A glutamate sits at the start of a helix on this target, a charged side chain among the nonpolar faces of a proline, a valine, an isoleucine and two leucines. The target is a DUF2007 domain-containing protein from Bacillota, possibly just one domain of it, and the binder is a nanobody. Every outcome here is a prediction drawn from computer models of the two in complex, and nothing has been measured.

Target sequence: MNCPECDSNLYDVNHPCPKCGLDLSRSAWVVIATITPPEDAVLESLIQSFGIPVRLIHSVGSVLGLAIGPLGEVKIAVPEQYAARVRQLLAAEAEERS

Starting nanobody: QVQLQESGGGLVQPGGSLRLSCAASGSGLSLNFMGWYRQTPGNQRELVATIIGRRHTKYADSLKGRFTISRENAENTVYLQMNSLKPEDTAIYYCKYSEIYIDEGYPYYWGQGTQVTVSS

Predicted complex (target, then binder):
């Protein structure tokens, strides 16, 4: 994955960027999308292909093994430092500059 | 208030091909999923294929490369090319349109369904 400040390669979110020192281990994670399965896995894969870490936040109803909300809405979250970049990259994907 | 218009279903012999299309109207240019699901009597709808943007796709594992989803830029239209059709592919095929949201639920929409029947 890539550092959002200097674009250096990162081990993971638990290690500071070796070039600029950015520490993602304490970042707030912000929701950038709400979607349902199986589209959540597809969107996760797309965002990861940009070199951006992703978390899926499932609805609470799964605690009882029951269907939840409008059938298991999933929130897609990224570290706050990536939020603007993710929105920009997804907007570019929608426009398809060919 | 997205409206979906599906077409291309019908009766075909085993080994044949069909191309389904689904045109979405009433939505903006936001990033969205469009995809195809299918349903047989007594079963839940299952994924066939979905696409976000123009190239990021996912297929049901059971299709073994027989189906291809593609998308038209200017028309907000998605296509499902179905080759080497088998009787097991007989189902109602539904188009789904989903927008991506931040903190607010945007609706997803289903088409009316189009019947695909594979029979000799």

Numbering is sequential along each chain, with no antibody scheme. The glutamate is target E39, which forms a salt bridge with binder K96 and a hydrogen bond with binder Y37. All mutations are in the binder, and each mutant is compared with the template, the best design so far.

The first mutant has T to L at position 50, R to I at position 55 and K to S at position 96. T50 grazes target E39 and V42, while R55 and K96 form salt bridges with target E96 and E39, respectively. Predicted affinity decreases sharply, and the model cannot place the binder reliably. Losing both charge pairs is a plausible cause, though the larger side chain at 50 may contribute.

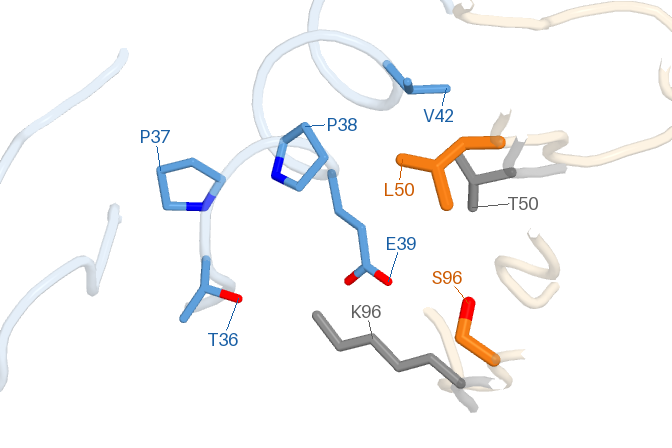
T to L at 50 and K to S at 96 near target P38, E39 and V42, with old side chains gray, new ones orange and target residues blue. Only one of the repeated predictions is pictured each time, with dashes for its possible hydrogen bonds; a bond that most other predictions lack is treated as absent in the text.

Next is I to V at position 100, where the CDR3 isoleucine rests against target A33 and L43. Predicted binding is essentially unchanged. The shorter valine only brushes L43, so that packing seems dispensable.

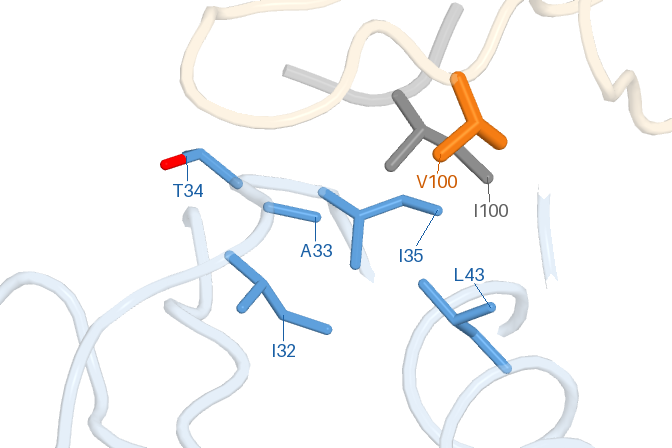
I to V at 100, with target A33, I35 and L43.

F to Q at position 33 replaces a CDR1 ring that lies against target I35, E39, V42 and L43. This mutant is predicted to bind more weakly and has no dependable pose. A polar amide is probably a poor cover for this largely nonpolar patch.

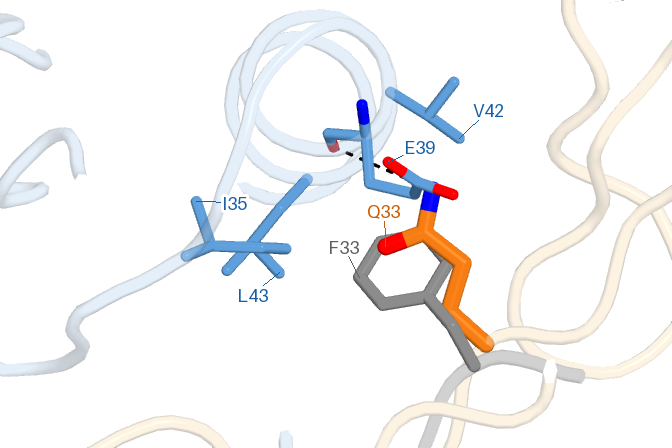
F to Q at 33, with target I35, E39, V42 and L43.

The same ring changes in a mutant with F to K at position 33, K to R at position 96 and Y to L at position 101. K96 pairs with target E39, and Y101 makes a backbone hydrogen bond to target T34. The result is a much poorer predicted binder, with no trustworthy placement. A charge on the nonpolar patch could explain this, but the three effects cannot be separated.

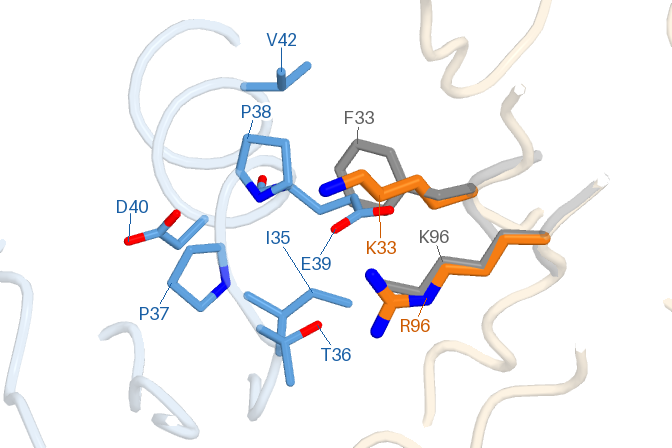
F to K at 33 and K to R at 96, laid onto the template's pose near target I35, E39 and V42.

Another mutant combines L to M at position 31, F to Q at position 33 and S to I at position 98. L31 touches target L90, E93 and A94, F33 covers the nonpolar patch, and S98 skims target E39. Predicted affinity decreases, and the pose is uncertain. The glutamine does as much alone, so we learn little about its companions.

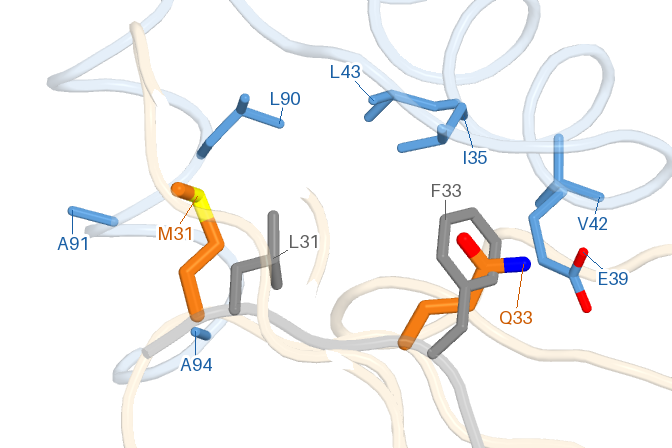
L to M at 31 and F to Q at 33, with target I35, V42, L90 and A94.

L to G at position 31 and S to N at position 98 alter those same contacts with target L90, E93, A94 and E39, leaving F33 in place. The mutant is predicted to bind worse, and no convincing complex emerges. Glycine has no side chain to lay against the helix, which may be the cost, although the asparagine could also matter.

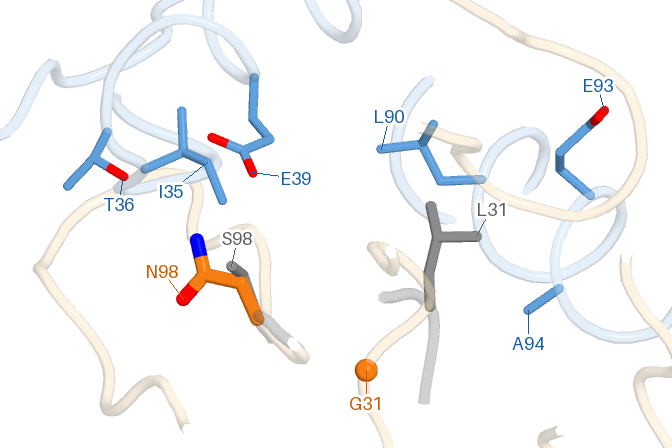
L to G at 31 and S to N at 98, laid onto the template's pose near target E39, L90, E93 and A94.

In CDR2, I to L at position 52 changes a residue that touches target L46. This mutant is predicted to bind more tightly and becomes the template. Leucine meets target V42 and L43, while binder R55 and H56 gain polar contacts with target E93. The two side chains are the same size, so moving the branch farther from the backbone probably improves the fit against the helix.

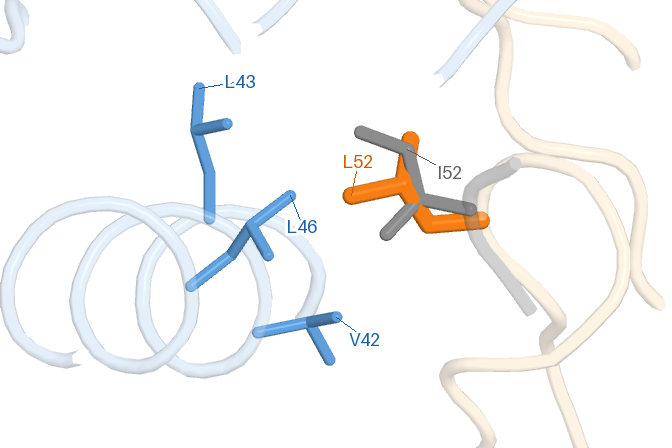
I to L at 52, with target V42, L43 and L46.

K to L at position 58 replaces a lysine lying along target P38 and V42. Predicted affinity holds steady, and the template stays. Leucine keeps both contacts, suggesting that the lysine contributes through its carbon chain more than its charge.

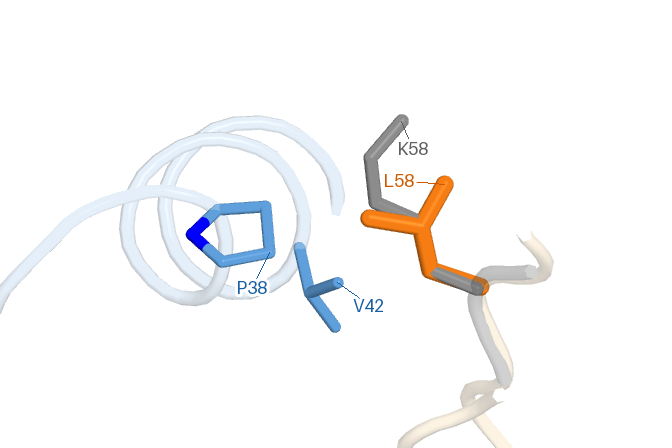
K to L at 58, with target P38 and V42.

Now take F to L at position 33, I to V at position 100 and P to N at position 107. In this template F33 touches target E39 and V42, I100 touches target L43, and P107 has no lasting contact. The mutant is a better predicted binder, and all three mutations carry forward. The pose shifts: L33 keeps the ring's contacts, V100 meets target I35, and binder L52 adds target L46, while N107 stays off the target. A smaller nonpolar residue at 33 may let the surfaces settle together, but no mutant isolates that effect.

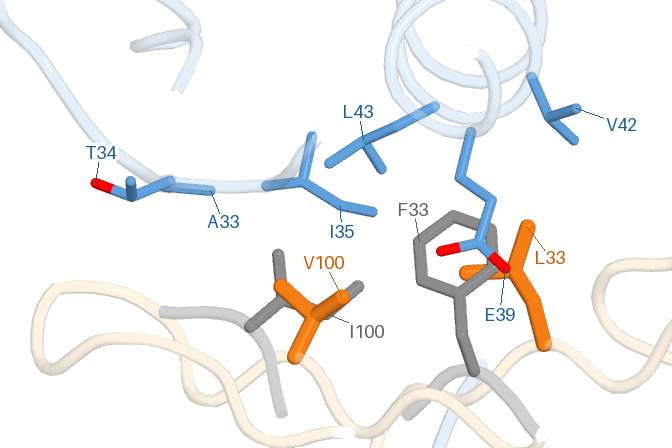
F to L at 33 and I to V at 100, with target I35, E39, V42 and L43.

Y to K at position 106 exchanges a CDR3 ring that spreads across target T34, I35, T36 and E73. The mutant is predicted to bind far more weakly. Lysine hardly reaches E73, the pose moves, and binder V100, I102 and D103 lose contacts too. The ring's broad face apparently steadies the loop in a way that an opposite charge near E73 cannot.

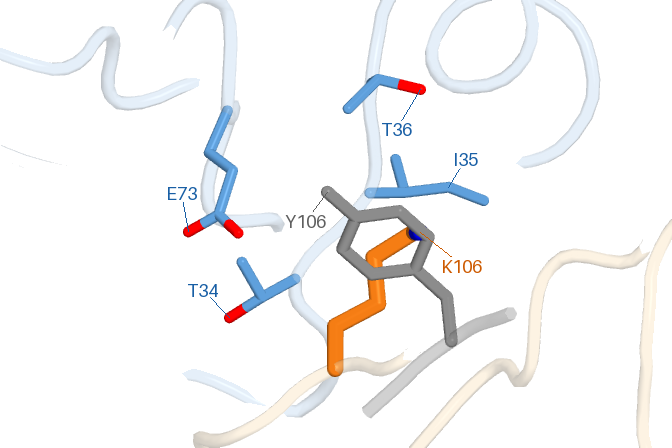
Y to K at 106, with target T34, I35, T36 and E73.

T to A at position 50 comes with H to Y at position 56. T50 lightly touches target E39 and V42, and H56 leans on target L46. Predicted affinity decreases steeply. Y56 keeps L46 and adds a hydrogen bond to target S49, but A50 no longer reaches E39, and binder S98 loses its hydrogen bond to that glutamate. Disturbing the surroundings of E39 may outweigh the new bond, though either mutation could be responsible.

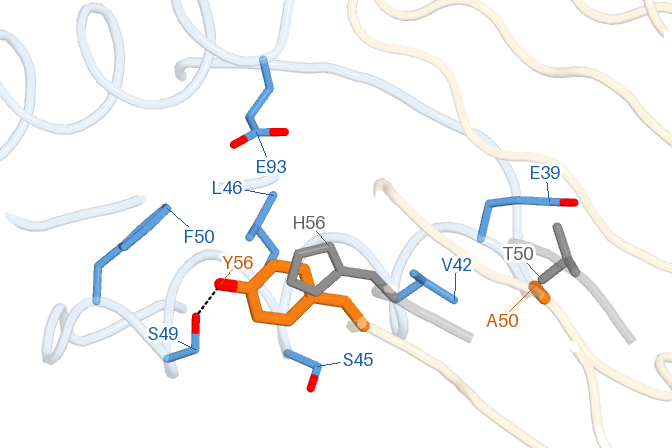
H to Y at 56 and T to A at 50, with target E39, V42, L46 and S49.

The following mutant has L to F at position 31, which touches target L90 and E93, and S to G at position 98, which hydrogen-bonds to target E39. It is a poorer predicted binder. F31 additionally reaches target L43, L46 and A94, while G98 loses touch with the target. The ring may crowd the helices, or glycine may leave a gap beside E39.

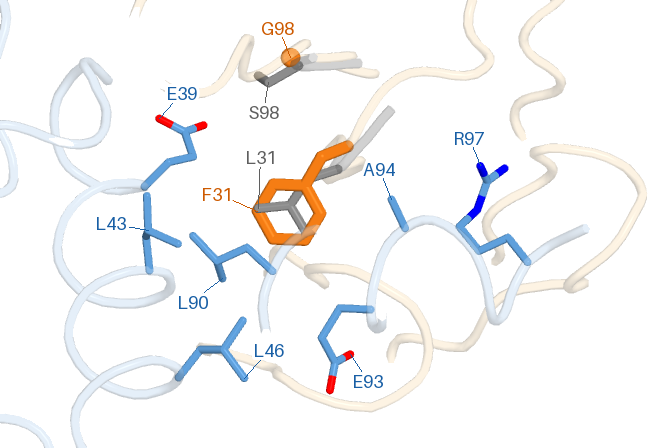
L to F at 31 and S to G at 98, with target E39, L43, L46 and L90.

Consider L to I at position 33 with S to L at position 98. L33 sits on target E39 and V42, and S98 makes its hydrogen bond to E39. Predicted affinity increases, and this mutant becomes the template. I33 keeps the same partners, L98 lies against target I35 and E39, and binder H56 gains a hydrogen bond to target S45. Nonpolar packing at 98 seems to repay the serine's lost bond, although the two mutations share the credit.

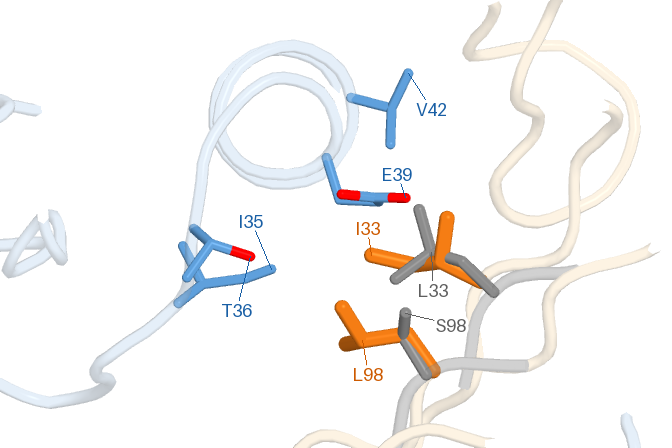
L to I at 33 and S to L at 98, with target I35, T36, E39 and V42.

A further mutant carries L to F at position 52, I to M at position 102 and G to L at position 105. L52 covers target V42, L43 and L46, I102 meets target R87 and L90, and G105 just brushes target T34. It is predicted to bind much worse. The pose shifts as F52 leaves V42 for target L90, E93 and A94; M102 loses L90, and L105 adds nothing. Binder I33 and H56 also lose V42, so the ring may be levering the binder off that helix.

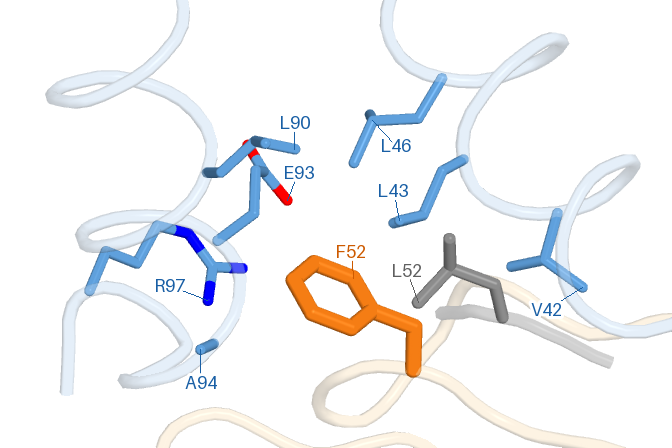
L to F at 52, with target V42, L43, L46, L90 and A94.

Next come S to M at position 30, K to W at position 58 and Y to M at position 106. S30 grazes target A94, K58 touches target P38, and Y106 covers target T34 through T36 and hydrogen-bonds to target E73. This is a far poorer predicted binder. The backbone of M30 bonds to target R97, W58 trades P38 for V42, and M106 keeps only I35 and T36. Losing the ring at 106 is a likely contributor, given the lysine result there.

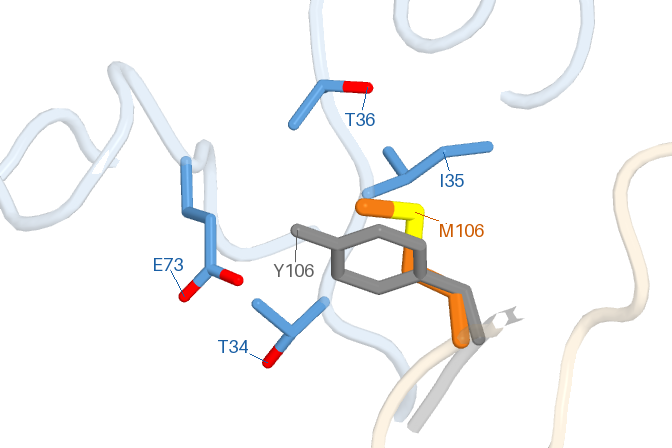
Y to M at 106, with target T34, I35, T36 and E73.

G to Y at position 28 alters a CDR1 residue with no persistent target contact. The mutant is predicted to bind about as well as the template, which is kept. Tyrosine finds no partner either, so this position probably lies outside the interface.

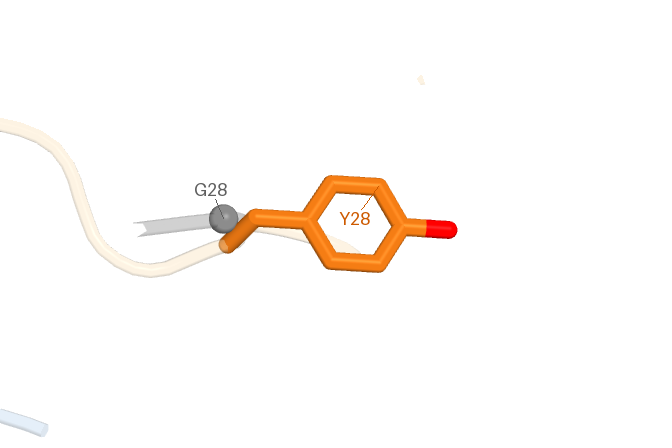
G to Y at 28, with no target residue near enough to draw.

I to Y at position 33 is paired with T to W at position 50. Both original residues face target E39 and V42, the threonine only lightly. Predicted affinity decreases greatly, and the binder has no reliable pose. Two large rings aimed at one spot probably overfill it, even though phenylalanine fits at 33 in the starting design.

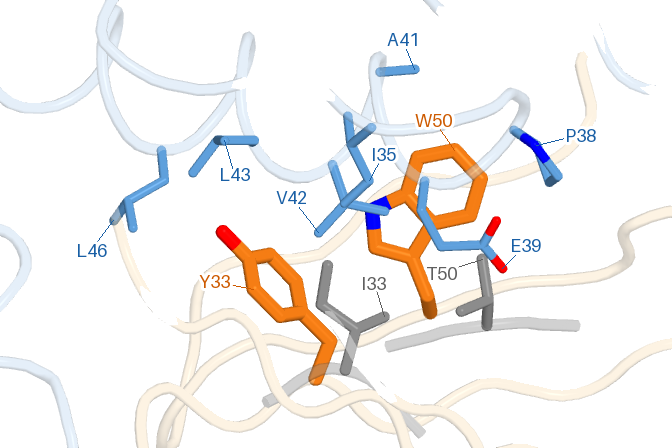
I to Y at 33 and T to W at 50, with target P38, E39 and V42.

G to S at position 53 adds a side chain where glycine skims target R97. Predicted binding barely moves, and the mutation is not kept. Serine brushes target E93 and R97, and the backbone of binder L52 bonds to R97, but binder H56 loses target V42. These small changes may cancel.

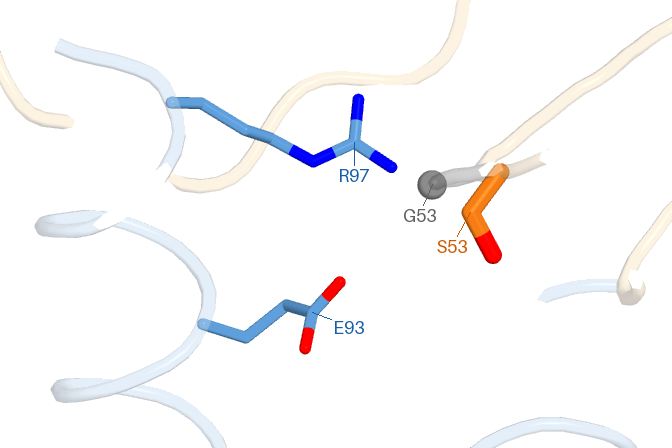
G to S at 53, with target E93 and R97.

R to L at position 54 accompanies Y to F at position 106. R54 has no stable contact in this template, while Y106 covers target T34, I35 and T36 and hydrogen-bonds to target E73. Predicted affinity is about the same, so the template stands. L54 touches target R97, and F106 keeps all the packing without the hydrogen bond. The ring appears to matter more than its hydroxyl, unless L54 masks a loss.

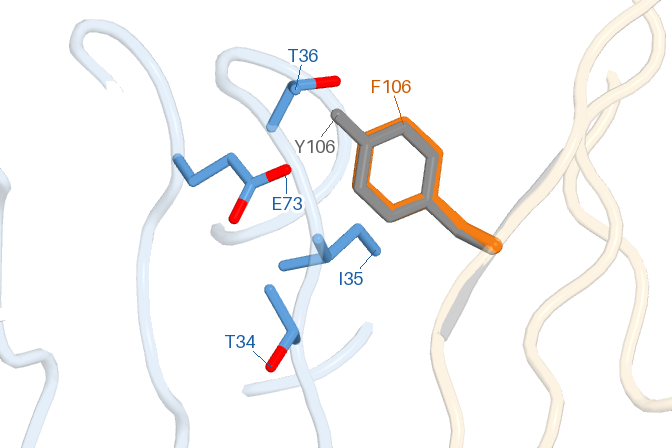
Y to F at 106, with target T34, I35, T36 and E73.

The best design overall is the template that gained I33 and L98. Relative to the start, it has F to I at position 33, I to L at position 52, S to L at position 98, I to V at position 100 and P to N at position 107. It is predicted to bind far more tightly than the starting nanobody, with moderate confidence in the modeled interface.

Final nanobody: QVQLQESGGGLVQPGGSLRLSCAASGSGLSLNIMGWYRQTPGNQRELVATILGRRHTKYADSLKGRFTISRENAENTVYLQMNSLKPEDTAIYYCKYLEVYIDEGYNYYWGQGTQVTVSS

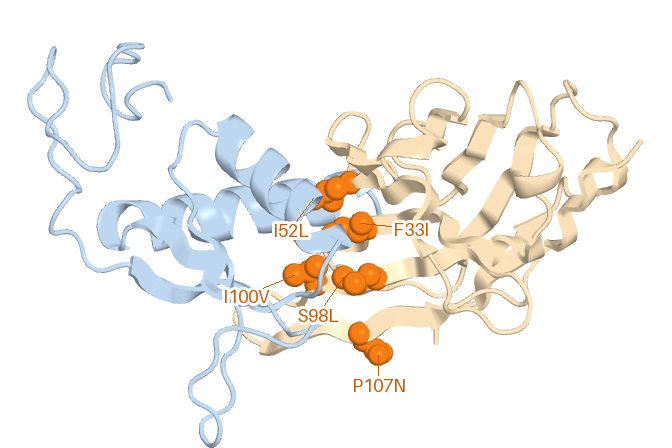
The final complex, with the target pale blue, the binder pale orange and side chains that differ from the start as orange spheres.

The predictions favor medium-sized aliphatic side chains over the target's nonpolar patch: leucine at binder 52 against target V42, L43 and L46, isoleucine or leucine at 33 against E39 and V42, and leucine at 98 against I35 and E39. They also favor an aromatic ring at binder 106, across target T34 through T36 and E73. Target E39 keeps its polar partners, binder K96 and Y37. Around this core, binder L31, H56 and I102 pack against the helices and binder D103 pairs with target R87, though none of these is tested alone. Binder positions 28, 53 and 100 tolerate the single substitutions tried, as does 58 with leucine.

The predictions argue against a polar side chain at binder 33 and against giving up the ring at 106. On weaker evidence from combined mutations, they also discourage replacing binder T50, K96 or L31, or putting a ring at 52. On this target, a snug fit appears to count for more than extra bulk.